# Side-chain swaps in a minibinder against a DUF4240 protein

The target was a DUF4240 domain-containing protein from unclassified Planctomycetota.

Target sequence: MNVQQLATLEEKWLKTQRGLVGDREVLYEQAGVYAAWRDIFGHYAALARTGDLEALKRALYFVWAQRSIGHLITGLKDLDPETVQEVLRLAEARARDDSLDAELQWMLSYYYVVDRGYLDRFEGLEALKRTSLAHPFLYRRRCLEASFDQRGQMGEYWKAEQAHLRRWP

Starting binder: NISIDSLSSAAKEYLEAHARRAADFIKDNKRVFGDDDDDDDDEVIEALRAFLRQLLRVADFFGVSTEDALERLFEFLFQ

The predicted pose of the binder on its target:
């Protein structure tokens, strides 16, 4: 699956989740929401391994959002720890090689500002942590300038952020 | 609007975790919010805005009012 097909699949699951009203923990498990997001994460990690930067951005959002937003909202629960570690090491390698683009740099800064602990249980992420701290507040302007259409749950998160930033310039 | 205390235990825990993160950030940066310190304050203020938007996004998701979410934040701020 490519990133476009995966974003379409994400949109389907987000719509399904919005229709589940009640005890979300039980309903998400029964509807296969958690299993679907674990599978989607695995697909993004596989694409990121081949050098797909967009897949890496979406996978990194999942790692952060699972902890920092929470599974009742995101559907992201029990992402495979080895796959999480691989995704973080791919980001670390790009930080070491100075091959993060401007968008990923400000996204990483945002994630670290909002939840400083999301990287704490992992070793060997010194370059990633350093770049996340370098310019922690460039996201305001950069977020307003970017397009987030058809980028899955990550895209919906940033579109909501754009709306807030435009409302409170 | 739904009272925070009427949420499921899991939903309440998530809302309160976000409120506590925002409160802890304010406590860790008291010099900015109580002092007249200059140029780096924009970065801290923007970070606080991000924490608040996250809290309010979570509150909205569970049907909790802005007022109730901020009241819980203030409760944690003054612990």
């Amino acid at each position: 699956m490519n990133v476009q097909q995966l974003a379409t699949l994400e949109e389907k699951w987000l719509k399904t989740q919005r229709g589940l009203v009640g005890d979300r923990e039980v309903l998400y498990e029964q509807a296969g929401v958690y299993a679907a997001w674990r599978d989607i994460f695995g697909h993004y990690a596989a694409l990121a391994r081949t050098g797909d930067l967009e897949a890496l951005k979406r996978a990194l959002y999942f790692v952060w959002a699972q902890r920092s937003i929470g599974h009742l909202i995101t559907g992201l629960k029990d992402l495979d720890p080895e796959t999480v570690q691989e995704v973080l090491r791919l980001a670390e390698a790009r930080a070491r090689d100075d091959s993060l683009d401007a968008e990923l740099q400000w996204m990483l800064s945002y994630y670290y500002v909002v939840d400083r602990g999301y990287l704490d249980r992992f070793e060997g992420l010194e370059a990633l942590k350093r770049t996340s701290l370098a310019h922690p507040f460039l996201y305001r302007r950069r977020c307003l300038e970017a397009s987030f259409d058809q980028r899955g749950q990550m895209g919906e998160y940033w579109k909501a952020e754009q709306a807030h930033l435009r409302r409170w310039p | 609007n739904i009272s925070i205390d009427s949420l499921s235990s899991a939903a309440k825990e998530y809302l309160e975790a976000h409120a506590r993160r925002a409160a802890d950030f304010i406590k860790d940066n008291k010099r900015v919010f109580g002092d007249d310190d200059d140029d780096d304050d924009d970065e801290v203020i923007e970070a606080l805005r991000a924490f608040l938007r996250q809290l309010l996004r979570v509150a909205d998701f569970f049907g909790v009012s802005t007022e109730d979410a901020l009241e819980r934040l203030f409760e944690f701020l003054f612990q």

Nothing was measured in a laboratory: every structure and effect described here was predicted by computer.

1. The first mutant combined Y to E at position 14, in the binder's first helix, with Q to L at position 54, in its second. Predicted binding improved greatly. Y14 had rested against target G70, H71 and L72 and hydrogen-bonded to H71; E14 bonded to the backbone of both H71 and L72, plausibly because a carboxylate suits backbone amides. L54 gave up a hydrogen bond to target Y157 and lay loosely in a largely nonpolar patch. Neither swap could be credited alone, and both entered the current lead.

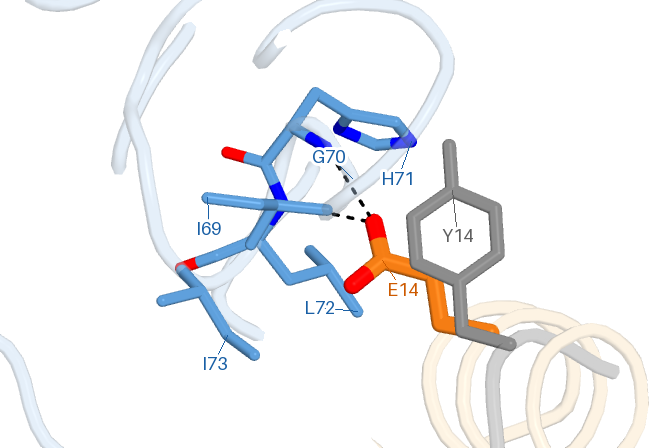
Y to E at position 14, with the old side chain gray, the new one orange and target residues I69 to I73 blue. The close-ups each come from a single predicted structure, whose polar contacts are dashed; the text goes by what most predictions agree on, which may be fewer bonds.

2. The effect of A to M at position 10 with F to I at position 61 was to reduce predicted binding sharply. A10 had grazed target E25 and L72, while F61 had lain against target R24, L72 and I73. The mutant could not be placed reliably, so loss of that ring was only a possible cause.

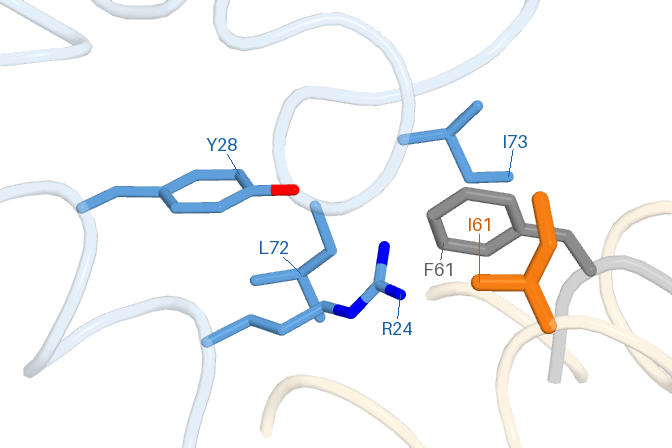
F to I at position 61, beside target R24, Y28, L72 and I73.

3. E to A at position 46 probably made no real difference to computed affinity. Packing against target F137 and a salt bridge to target R140 disappeared, perhaps offset by a backbone hydrogen bond to target Y139 and new contact between binder A50 and target Y110. The current lead retained E46.

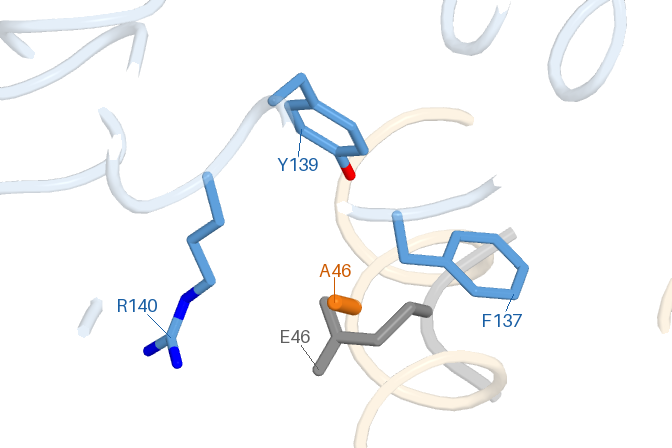
E to A at position 46, beside target F137, Y139 and R140.

4. Four swaps came together: E to R at position 14, R to K at 53, L to H at 54 and F to L at 61. In sum, they were a large predicted setback. They reversed the charge beside target H71 and L72, shortened the salt-bridge partner of target E161 and altered two nonpolar side chains. No dependable complex emerged to distinguish these effects.

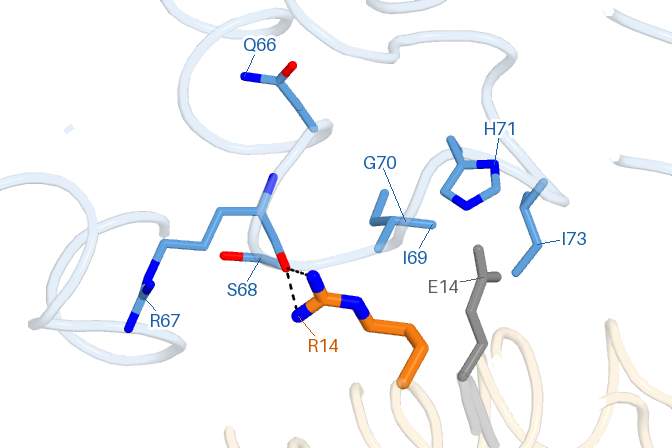
E to R at position 14, near target Q66 to H71 and I73.

5. Compared with the current lead, F to V at position 62 was predicted to bind far worse. F62 had leaned on target L72, and with valine the binder found no convincing position. This single swap suggested that a small, branched side chain could not cover the leucine, or supported the helix less well.

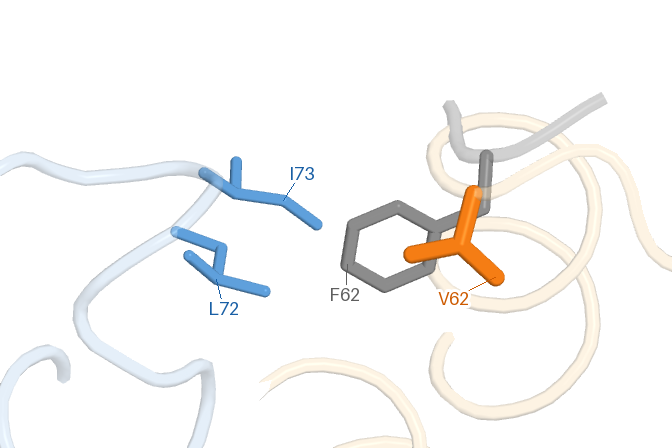
F to V at position 62, beside target L72 and I73.

6. For E to K at position 14 with E to A at position 46, expected affinity declined steeply, and the binding arrangement became uncertain. Since A46 alone had been neutral, K14 was the likely cause. Lysine cannot accept hydrogen bonds from the backbone of target H71 and L72 as glutamate can.

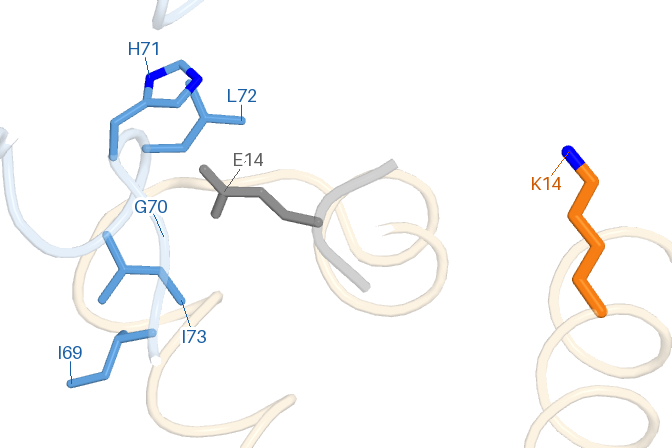
E to K at position 14, laid onto the earlier design's pose beside target I69 to I73.

7. With E to D at position 14, F to M at 51, R to Q at 57 and F to P at 61, modelled binding suffered badly. The shorter D14 lost the backbone bonds to target H71 and L72, and Q57 lost the salt bridge to target E161. M51 still met target V114, but P61 kept only target I73 of the ring's former partners and may have distorted the helix. Any of these changes could have contributed.

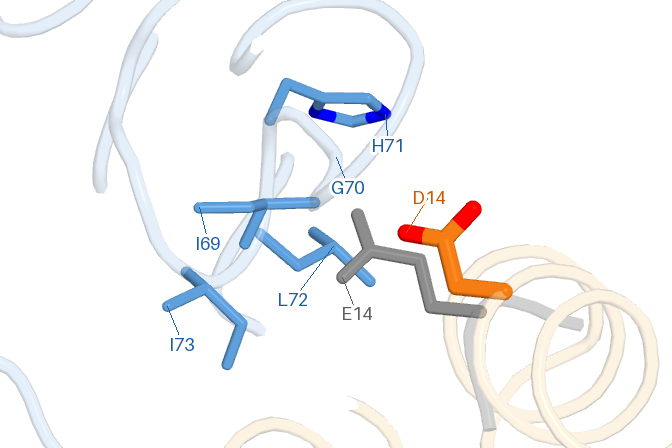
E to D at position 14, beside target I69 to I73.

8. What E to P at position 14 and H to F at position 18 did to predicted binding was to weaken it greatly. H18 had hydrogen-bonded to the backbone of target S68 and I69, next to the stretch held by E14. No trustworthy arrangement was obtained, but neither new side chain could make such bonds, and proline may have disturbed the first helix.

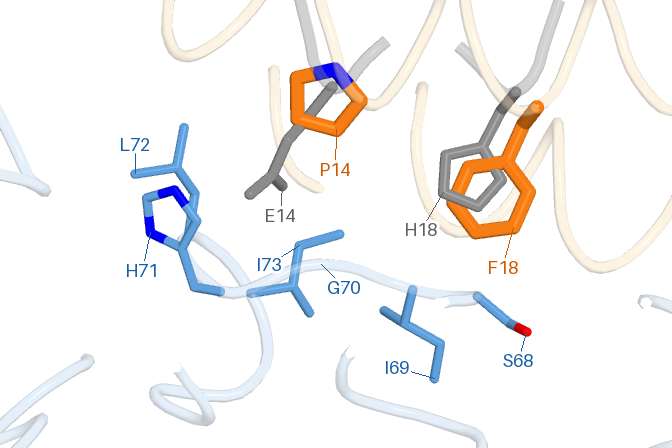
E to P at position 14 and H to F at position 18, along target S68 to I73.

9. A to M at position 11 with R to M at position 49 read as a loss in computed affinity. M11 pressed more closely on target L72, and M49 removed a positive charge near target R140, both seemingly useful. However, binder F61 lost contact with target L72, and binder R53 stopped packing against target E161. Possibly the methionine competed with F61 for the same leucine.

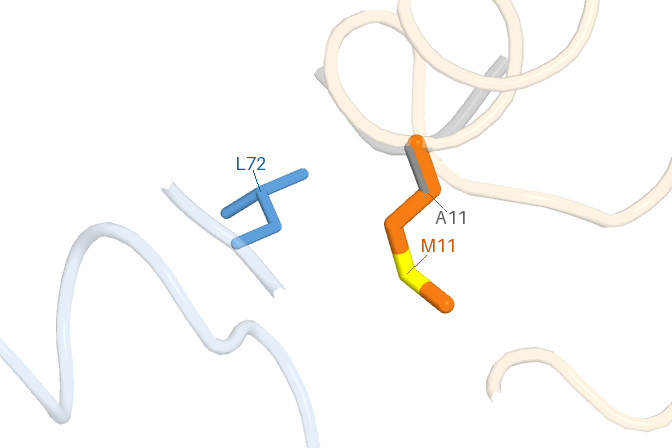
A to M at position 11, beside target L72.

10. The verdict on L to Y at position 54 was a large predicted setback. Leucine had only brushed target S68, I69, V114 and Y157, whereas tyrosine packed against target W64, I69 and Y157. Closer contact did not explain the loss; the bulky ring or its hydroxyl may have fitted poorly.

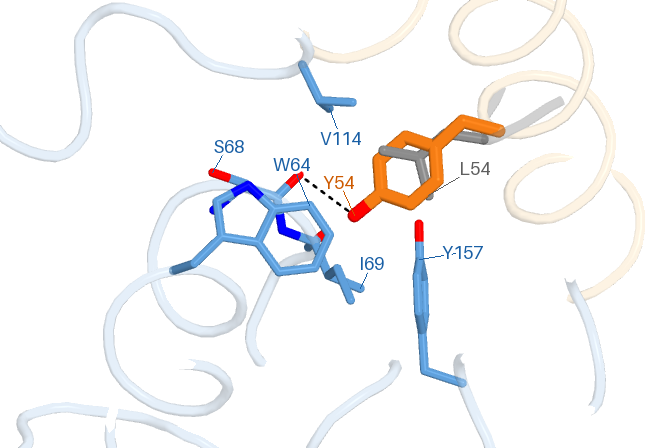
L to Y at position 54, among target W64, S68, I69, V114 and Y157.

11. Set against the current lead, E to Y at position 43 was predicted to bind better. Glutamate had lain against target P136 and F137, while tyrosine met target V113 and P136. An aromatic ring presumably suited this nonpolar surface better than a charge. Y43 joined E14 and L54 in the current lead.

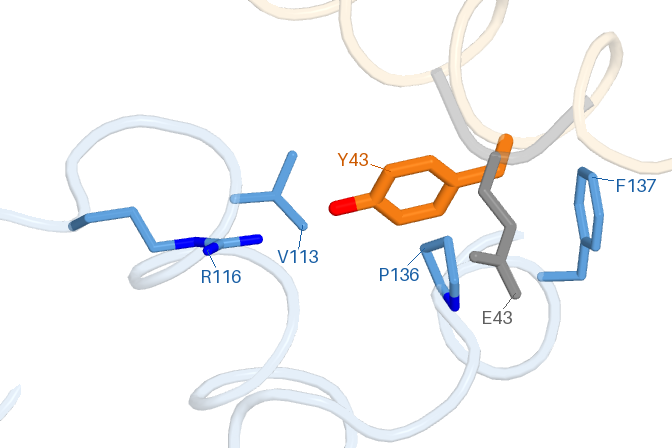
E to Y at position 43, near target V113, R116, P136 and F137.

12. For A to I at position 11, E to K at 46, R to I at 49 and F to L at 62, modelled affinity fell heavily. The complex was too uncertain to interpret. K46 could have repelled target R140, and the mutant again lacked the F62 ring that had covered target L72.

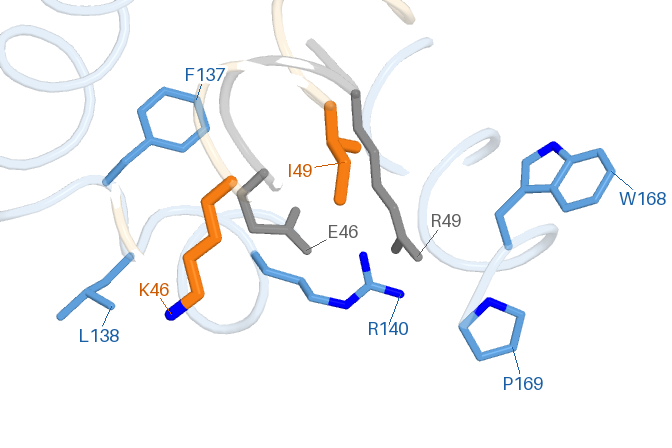
E to K at position 46 and R to I at position 49, near target F137, R140 and W168.

13. As for A to P at position 50, predicted binding was essentially unaffected. Proline settled against target Y110 and V114, which alanine had scarcely reached, and binder F51 and L54 gained packing. Binder D42 and E46 meanwhile lost their packing on target F137, so gains and losses may have cancelled. The swap was not kept.

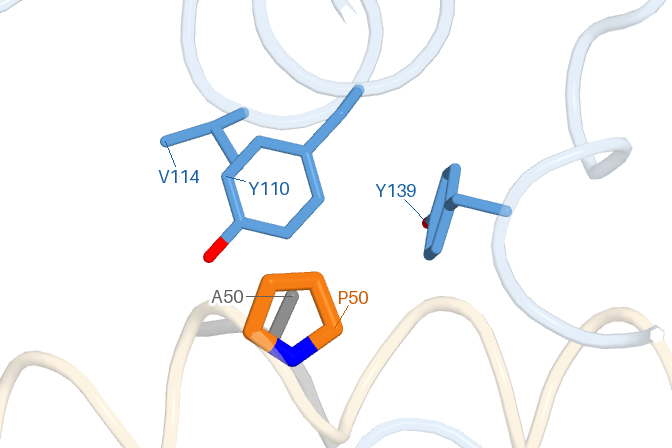
A to P at position 50, beside target Y110, V114 and Y139.

14. The joint effect of A to H at position 10, E to Y at 14, D to W at 42 and E to F at 46 was to reduce expected binding. H10 hydrogen-bonded to target D23, and Y14 shifted the backbone bonds to target I69, G70 and I73. W42 stayed on target F137, and F46 nestled among target aromatic rings. These additions may have been outweighed by losing the E14 bonds, the salt bridge to target R140 and binder F61's contact with target L72.

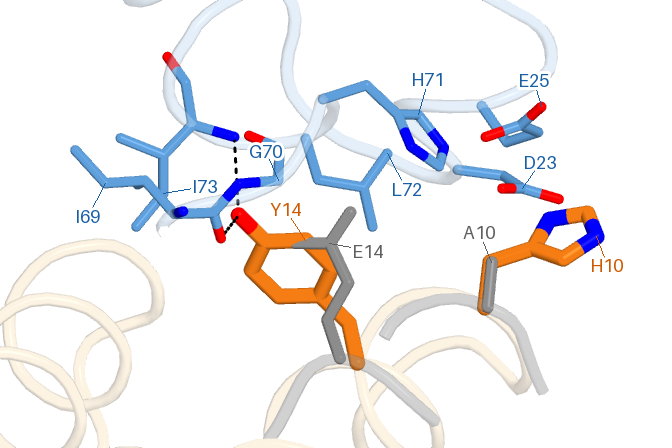
E to Y at position 14 and A to H at position 10, near target D23, E25 and I69 to I73.

15. A to K at position 11, F to L at 51, V to M at 58 and F to R at 61 pointed to a large loss in predicted affinity. No credible placement was found. Binder A11, V58 and F61 had bordered target L72 or I73, so introducing positive charges around that nonpolar pair was a plausible, though unisolated, cause.

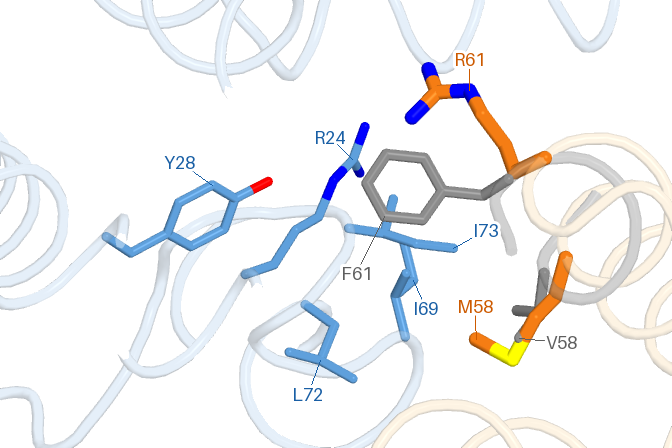
F to R at position 61 and V to M at position 58, near target R24, Y28, I69, L72 and I73.

16. Taken together, N to S at position 1, S to D at 6, E to A at 46 and F to I at 51 were a predicted improvement. The two loop positions made no lasting target contact before or after, and I51 met target V114 as phenylalanine had. A46 relinquished target F137 and R140, while binder D42 and Y43 lost some packing. The contacts did not explain the gain, and A46 alone had been neutral in an earlier lead. All four swaps were kept.

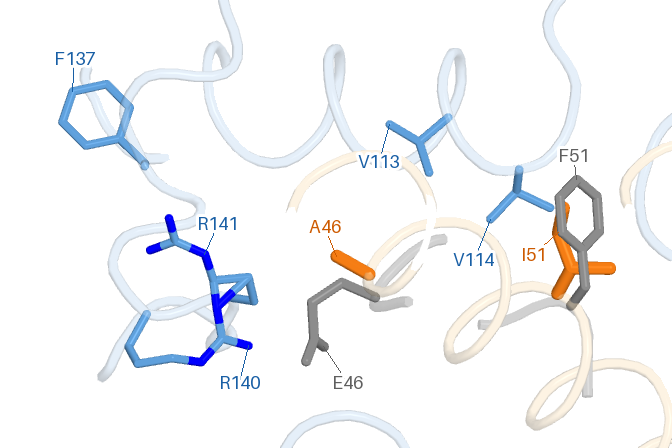
E to A at position 46 and F to I at position 51, near target V113, V114, F137, R140 and R141.

Mutant 16 was the best design overall and was predicted to bind far better than the start. It carried S1, D6, E14, Y43, A46, I51 and L54.

Final sequence: SISIDDLSSAAKEELEAHARRAADFIKDNKRVFGDDDDDDDDYVIAALRAILRLLLRVADFFGVSTEDALERLFEFLFQ

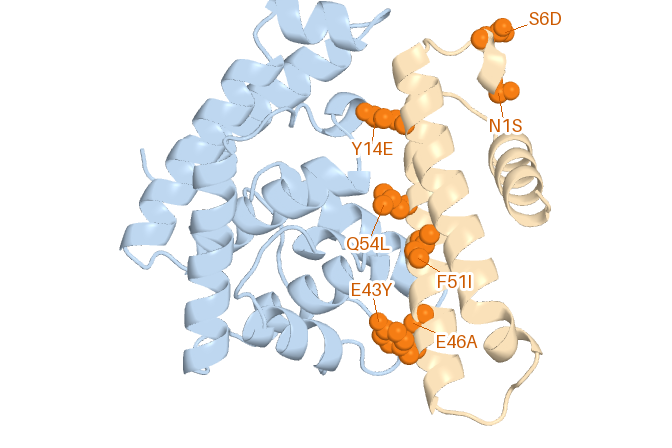
The whole final complex, with the target pale blue, the binder pale orange and side chains that differ from the start as orange spheres.

The predictions favored a binder that held the target's S68 to I73 stretch in two ways. From the first helix, polar E14, H18 and R21 hydrogen-bonded to its backbone. From the second, nonpolar L54, V58, F61 and F62 covered target I69, L72 and I73. Single swaps supported leucine over tyrosine at position 54 and phenylalanine over valine at 62.

Further along, the favored design placed aromatic Y43 against target V113 and H135, with a hydrogen bond to target R116, and nonpolar A50 and I51 against target Y110 and V114. Positive R53 and R57 paired with target E161, whereas the salt bridge from binder position 46 appeared dispensable.

The predictions argued against a positive charge at position 14 and, less directly because those swaps came in groups, against shortening E14 or replacing H18 or F61. They also gave no general reward for bulk: larger side chains often added contacts in mutants whose computed binding fell.